A tyrosine on a strand near the target's C-terminus meets the starting nanobody in two ways: its backbone pairs with CDR2, while framework residues pack against it. The target is an OmpR/PhoB-type domain-containing protein from Enterobacteriaceae. Every structure and binding outcome described here is computed rather than measured.

Target sequence: MEYQLHGFMIGREIFLDINEARIFRLPVNKMDSVISFCGVFFNRTMLHLFVYLLVNARSQYVSKDELLINVWEKNELCASTQRLSKVVKNLNNKLSLLGLPKNSIVCVKGSGYILALDDIQPLYSVVDNVDYQYRYR

Starting nanobody (VHH): ELQLVESGGGLVQAGGSLTVSCAASGFTISNLYMHWSRQAPGKERELVATILANGGIAYADTVKGRFTISRDNAKNTLYLQMNSLKPEDTAMYYCARAPRDGRGGAYWGQGTQVTVSG

Numbering runs sequentially along each chain, not by an antibody scheme. The tyrosine is the target's Tyr124, and its backbone partner is the binder's Tyr59. Elsewhere, the binder's His35, Arg45, Leu47 and Trp108 gather around the target loop from Leu26 to Met31, and its Glu44 forms a salt bridge with target Arg12.

## Round 1: Gly55Ser

Gly55Ser, in CDR2, is predicted to improve binding and is carried forward. Neither glycine nor serine keeps up a contact with the target, and the binder's neighbouring Asn54 loses its hydrogen bond to target Glu20. The contacts do not explain the gain, though serine may restrain a flexible loop.

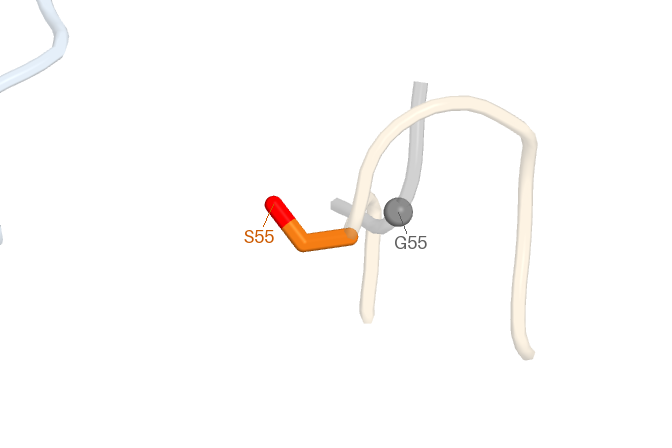
Gly55Ser, with the old side chain gray and the new one orange; target residues, blue in close-ups, are too distant to appear here. In every panel, a dashed line is a polar contact in that particular model; the text counts only contacts that most of the models share.

## Round 2: Thr50Val

With Thr50Val in CDR2, the variant outperforms the best design so far in silico and replaces it. Threonine only grazes target Leu26, whereas valine packs against Phe15 on a target strand. The two side chains are nearly the same shape, so the likely benefit lies in presenting a methyl instead of a hydroxyl to a nonpolar surface.

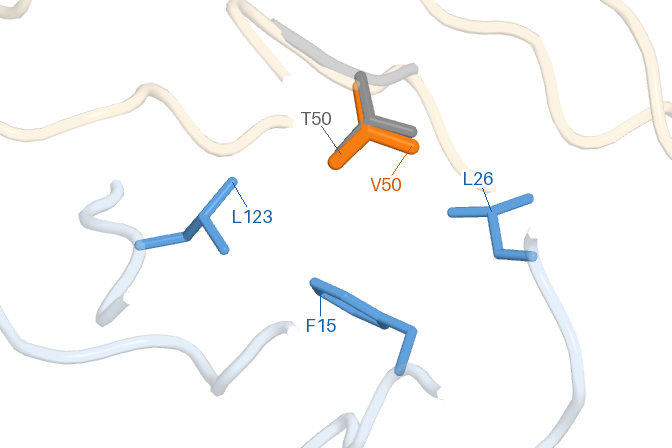
Thr50Val beside target Phe15, Leu26 and Leu123.

## Round 3: Gly105Ser

The CDR3 edit Gly105Ser leaves predicted binding about the same and is not kept. Glycine has no lasting target contact, and serine merely brushes target Val34. The binder's Arg100 loses its backbone hydrogen bond to target Arg22, apparently at little cost.

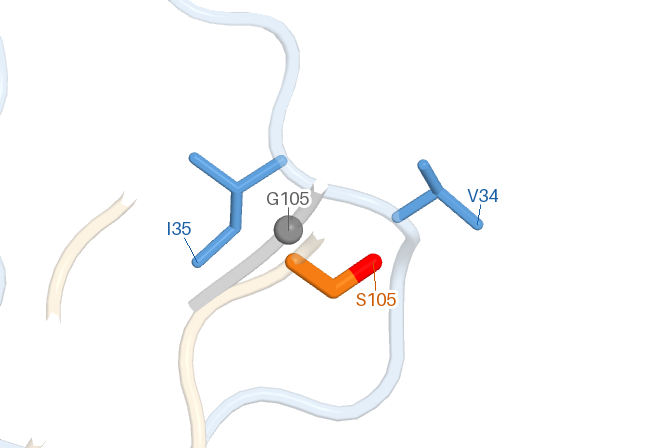
Gly105Ser near target Val34 and Ile35.

## Round 4: Tyr33Trp

Tyr33Trp, in CDR1, underperforms in silico and is dropped. Tyrosine hydrogen-bonds to target Arg22 and rests against target Phe24. Tryptophan packs against both but makes no hydrogen bond, and the backbone bond from binder Arg100 to Arg22 also goes. The larger ring may fit poorly beside these strand residues even though it touches them.

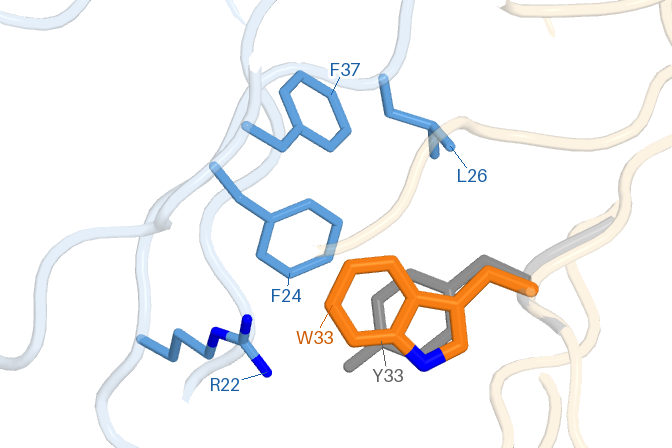
Tyr33Trp with target Arg22, Phe24, Leu26 and Phe37.

## Round 5: Val50Leu/Ala58Phe

Val50Leu/Ala58Phe is predicted to impair binding severely, and neither CDR2 edit is kept. Beforehand, the binder's Val50 sits against target Phe15, and its Ala58 against target His6 and Leu123. The variant cannot be placed reliably on the target, so its contacts are unknown. Enlarging two packed side chains could crowd the interface, but their effects cannot be separated.

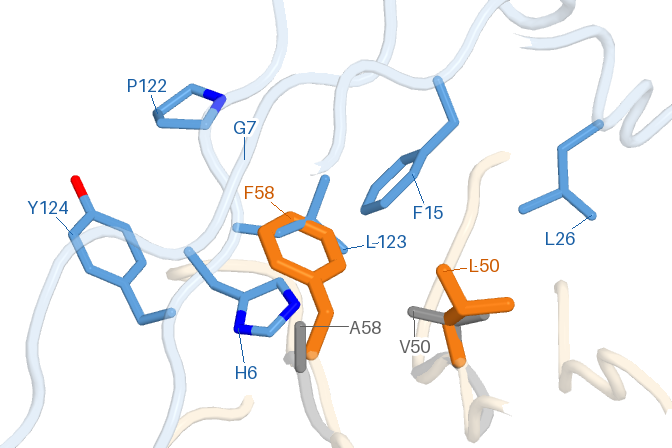
Val50Leu/Ala58Phe laid onto the earlier design's pose, among target residues including His6, Phe15, Leu26 and Leu123.

## Round 6: Val50Ile

Val50Ile underperforms the best design so far in silico, so valine stays. Although one carbon larger, isoleucine fails to hold the contact with target Phe15. The binder's His35 also loses its hydrogen bond to the backbone of target Pro27, and both His35 and binder Ser37 come away from target Val28. This suggests a space sized for valine, where extra bulk disturbs the neighbours.

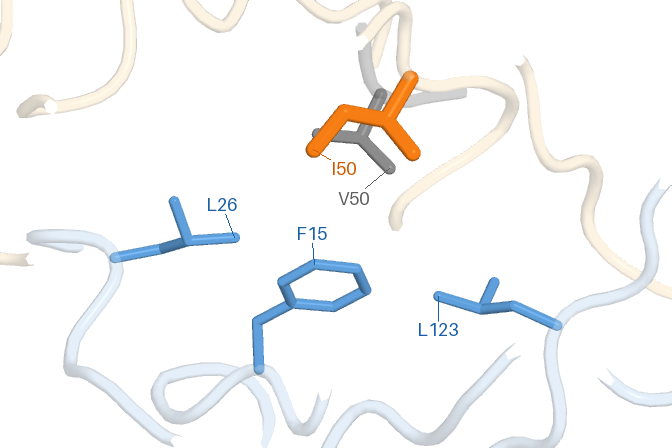
Val50Ile with target Phe15, Leu26 and Leu123.

## Round 7: Gly102Arg/Arg103Asn

Gly102Arg/Arg103Asn, which moves a positive charge one place along CDR3, makes little difference in silico and is set aside. Glycine 102 skims target Ser36, Phe37 and Cys38, while its replacement skims only Ser36. At binder position 103, a faint contact with Ser36 disappears. The binder's Pro99 gains packing against target Pro27 as its Arg100 loses the backbone bond to target Arg22. Both edited positions appear peripheral.

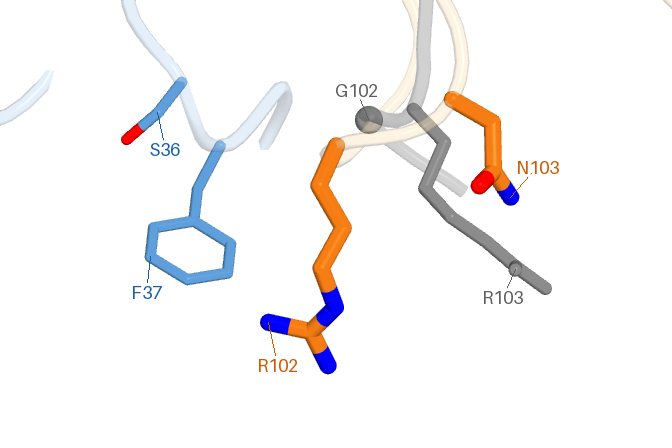
Gly102Arg/Arg103Asn near target Ser36 and Phe37, with the old binder laid onto the new pose.

## Round 8: His35Glu/Gly102Ser

His35Glu/Gly102Ser, in CDR1 and CDR3, is predicted to impair binding and is discarded. Histidine packs against target Leu26 and Val28 and hydrogen-bonds to the backbone of Pro27 between them. Neither new residue holds a target contact, and the binder shifts: its Tyr33 leaves target Arg22 and Phe24 for Leu26, and its Ser37 leaves Val28. A carboxylate plausibly suits this nonpolar stretch poorly, although the serine may contribute.

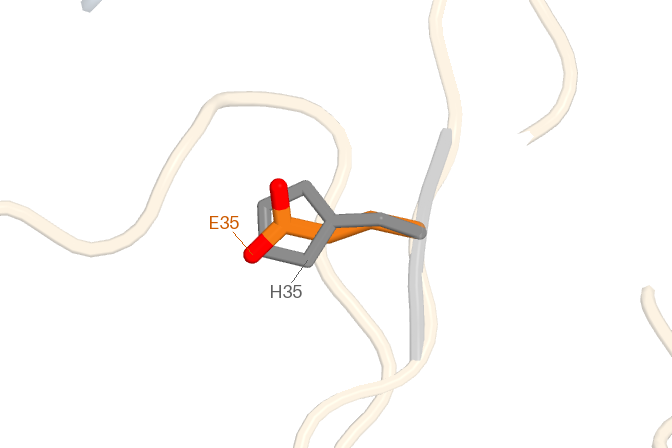
His35Glu, with the old binder laid onto the new pose and no target residue near enough to draw.

## Round 9: Tyr59Phe

In CDR2, Tyr59Phe underperforms by a wide margin in silico and is rejected. The backbone pairing with target Tyr124 survives removal of the hydroxyl. Elsewhere, binder Ala58 loses target Leu123, binder Tyr33 switches its hydrogen bond from target Arg22 to Asp17, and binder Arg100 releases Arg22. The hydroxyl may help settle the binder's shape or orientation, but no direct contact accounts for so large a loss.

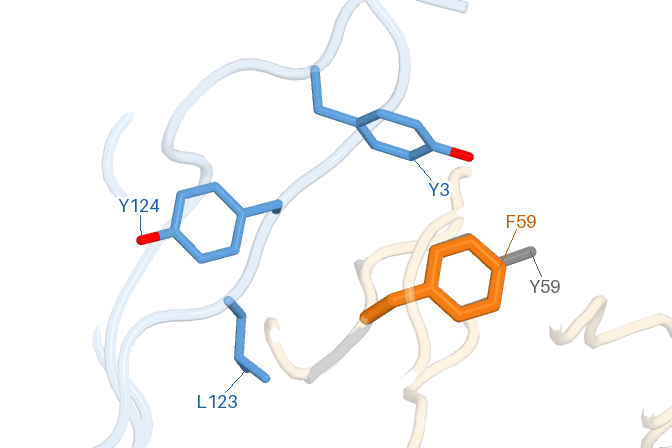
Tyr59Phe beside target Tyr3, Leu123 and Tyr124.

## Round 10: Leu52Arg/Ala98Asn

Leu52Arg/Ala98Asn, in CDR2 and CDR3, is predicted to impair binding greatly and goes no further. Leucine lies against target His6 and Phe15, whereas arginine leaves them for a salt bridge with Glu20 in a target helix. Asparagine packs against target Leu26, which alanine only grazes. Hydrogen bonds from the binder's Tyr33, His35 and Arg45 to target Arg22, Pro27 and Arg12, respectively, are lost. Whichever edit is responsible, the new salt bridge does not seem to repay these losses.

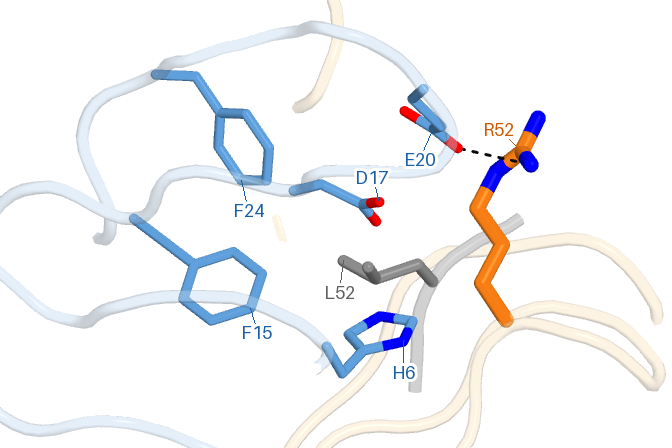
Leu52Arg among target His6, Phe15, Asp17, Glu20 and Phe24.

## Round 11: Tyr59Gly/Gly102Lys

The Tyr59Gly/Gly102Lys variant heavily underperforms in silico and is not retained. Glycine still pairs with the backbone of target Tyr124, and lysine makes only a glancing contact with target Phe37. The changes at binder Tyr33, Ala58 and Arg100 repeat those of round 9. That resemblance hints at the missing tyrosine as a cause, without excluding the lysine.

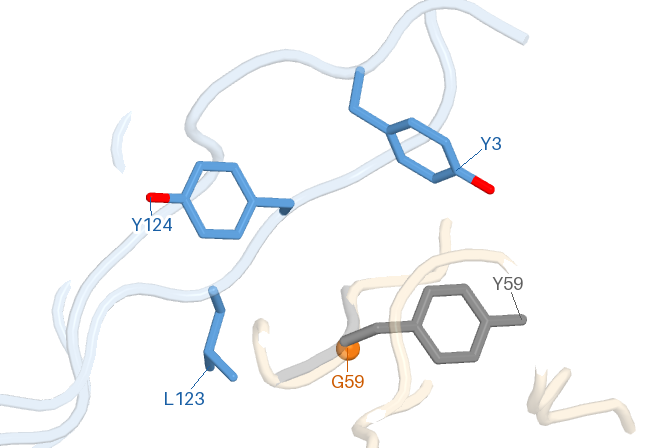
Tyr59Gly with target Tyr3, Leu123 and Tyr124.

## Round 12: Tyr33Phe/Asp101Ile

Tyr33Phe/Asp101Ile is predicted to impair binding sharply, so both edits are dropped. Phenylalanine keeps the packing against target Phe24 but has no hydroxyl to bond with target Arg22. In CDR3, isoleucine packs against target Phe37, which aspartate only brushes. Binder Leu47 gains target Leu26, but binder His35 loses target Pro27 and Val28, and binder Ser37 also loses Val28. Removing either polar group might unsettle the hold on this loop.

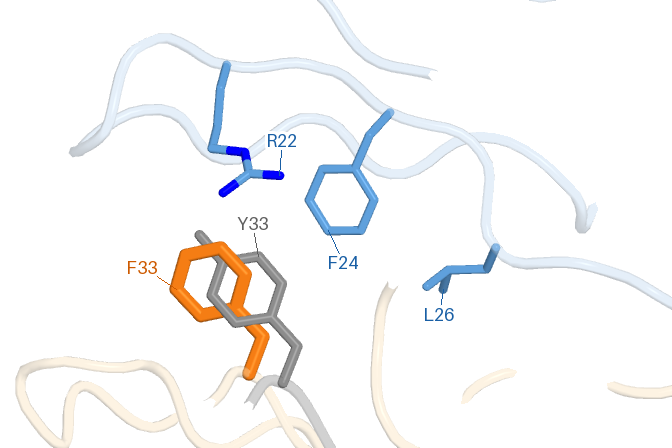
Tyr33Phe next to target Arg22, Phe24 and Leu26.

## Round 13: His35Leu

His35Leu falls far behind the best design so far in silico, and histidine stays. Leucine retains contact with target Leu26 but loses Val28 and the hydrogen bond to the Pro27 backbone. The binder's Ser37 and Leu47 also lose Val28, and its Tyr33 moves from target Arg22 to Asp17. Together with round 8, this suggests that the loop prefers a flat ring able to both pack and donate a hydrogen bond.

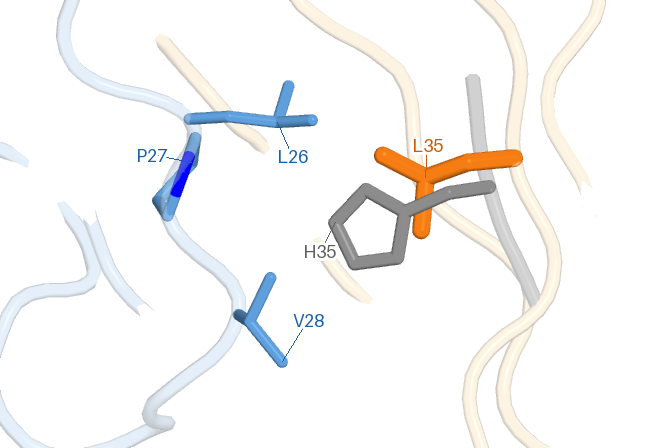
His35Leu with target Leu26, Pro27 and Val28.

## Round 14: Ala58Gly/Gly102Arg

Ala58Gly/Gly102Arg is predicted to impair binding severely and is discarded. No dependable model of the complex emerges, so the new contacts cannot be read. Arginine at binder position 102 is tolerated in round 7, which casts suspicion on removing the alanine methyl that faces target His6 and Leu123. Neither edit is tested alone, however.

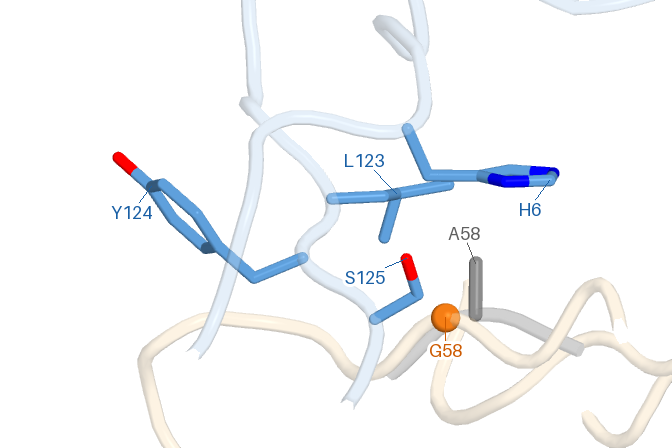
Ala58Gly with target His6, Leu123, Tyr124 and Ser125.

## Round 15: Tyr59Arg

Tyr59Arg underperforms in silico and is not carried forward. Arginine preserves the backbone bond to target Tyr124 and adds packing against target Tyr3. The binder's Tyr33 trades target Arg22 for Asp17 and Phe15, while its Ser37 and Ala58 lose target Val28 and Leu123, respectively. The added Tyr3 contact may explain why the penalty is milder than with phenylalanine.

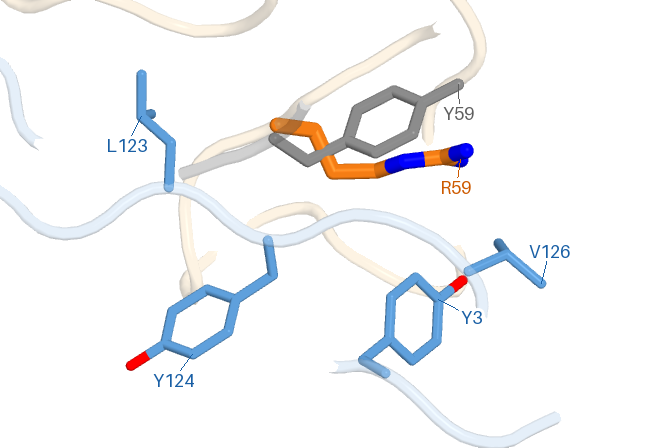
Tyr59Arg beside target Tyr3, Leu123, Tyr124 and Val126.

## Round 16: Tyr33Asn/Gly102Ile

With Tyr33Asn/Gly102Ile, predicted binding is essentially unchanged, and the best design so far stands. Asparagine keeps contact with target Phe24 but not the bond to Arg22, while isoleucine packs against target Ile35 and Ser36. Binder Leu52 and Pro99 gain target Phe24 and Pro27, respectively. On the other hand, binder Arg100 loses its bond to Arg22, and binder Glu44 lies near the like charge of target Asp119. Gains and losses may cancel, and the bond from position 33 to Arg22 appears dispensable in this setting.

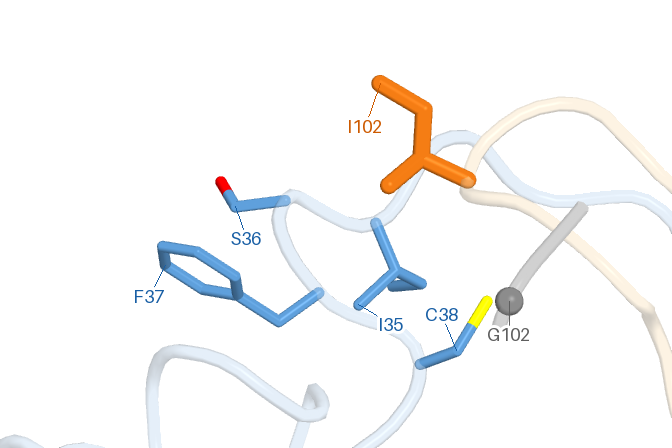
Gly102Ile by target Ile35, Ser36, Phe37 and Cys38, with the old binder laid onto the new pose.

## Round 17: Gly56Val/Ile57Leu

Gly56Val/Ile57Leu, in CDR2, is predicted to improve binding, and both edits are carried forward. Valine packs against target His6, which glycine scarcely reaches. Position 57 stays marginal, its light contacts moving from target His6, Tyr124 and Ser125 to Tyr124, Ser125 and Val126. Binder Arg100 loses its backbone bond to target Arg22. Better coverage of the His6 ring is a plausible reason for the gain, but the credit belongs to the pair.

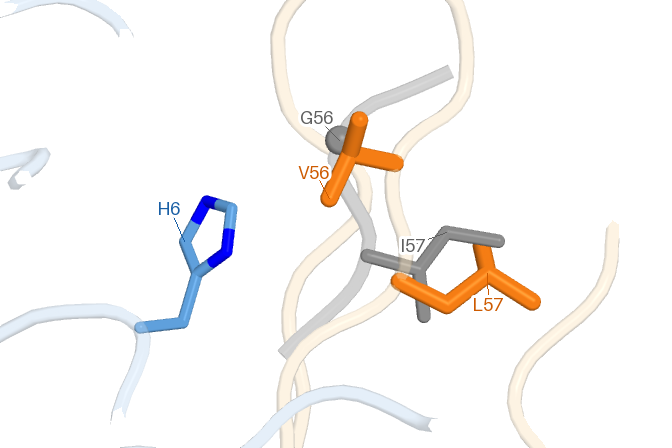
Gly56Val/Ile57Leu with target His6.

## Round 18: Tyr59Val

Tyr59Val underperforms the updated design in silico, so tyrosine remains. The backbone bond to target Tyr124 again persists. Binder Ala60 gains packing against target Gln121, and binder Asp61 gains packing and a backbone bond with target Pro122. Meanwhile, the binder's Tyr33 and Arg45 lose hydrogen bonds to target Arg22 and Val28, and its His35 leaves target Leu26. The smaller side chain may draw one edge of the interface closer at the other's expense.

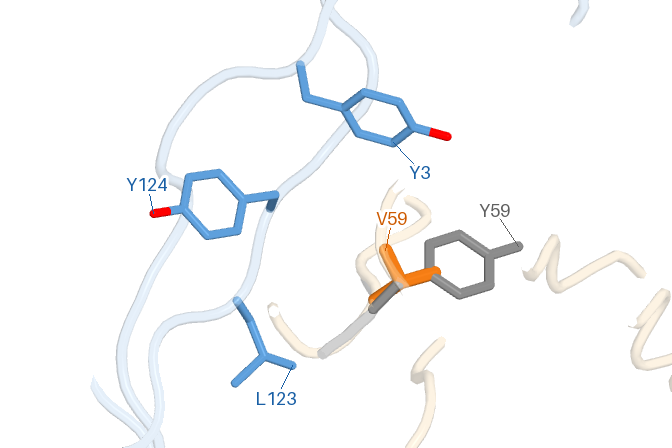
Tyr59Val near target Tyr3, Leu123 and Tyr124.

## What this target wants from a binder

The overall best design is Thr50Val/Gly55Ser/Gly56Val/Ile57Leu, from round 17. It far outperforms the starting design in silico, and its interface is predicted with confidence.

Final sequence: ELQLVESGGGLVQAGGSLTVSCAASGFTISNLYMHWSRQAPGKERELVAVILANSVLAYADTVKGRFTISRDNAKNTLYLQMNSLKPEDTAMYYCARAPRDGRGGAYWGQGTQVTVSG

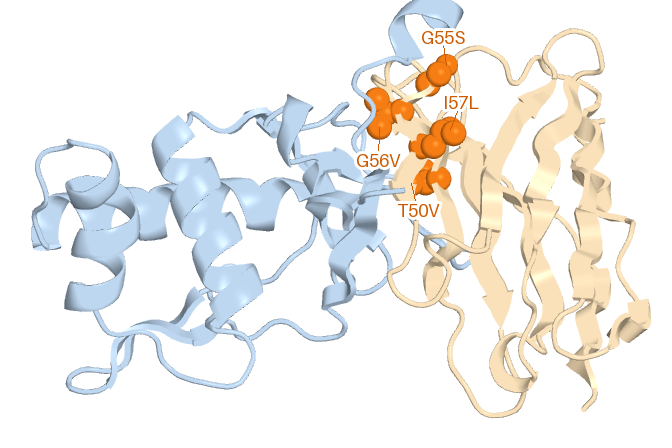
The whole final complex, with the target pale blue, the binder pale orange and the side chains that differ from the start as orange spheres.

The predictions favor closely sized nonpolar side chains in CDR2 against the target's His6, Phe15 and Leu123: valine at 50, leucine at 52, alanine at 58, and valine at 56 paired with leucine at 57. Serine is preferred to glycine at 55 despite having no steady contact. Tyrosine at 59 ranks above every replacement tried, although all keep the backbone bond to target Tyr124.

In CDR1, the models favor histidine at 35 against target Leu26 and Val28. Tyrosine at 33 serves beside target Arg22 and Phe24, with asparagine tolerated alongside Gly102Ile. The unedited framework carries much of the remaining interface: Ser37, Arg45, Leu47 and Trp108 surround target Val28, Glu44 pairs with target Arg12, and Asp61 and Lys64 pack against target Tyr124. In CDR3, Asp101 ends in a salt bridge with target Arg22, while the edits tried at 102, 103 and 105 bring no predicted gain.

The predictions argue against extra bulk at binder positions 33 and 50, and against replacing His35 or Tyr59. Less certainly, because the evidence comes from paired edits, they also disfavor resizing Ala58, placing a charge at 52 or removing the one at 101.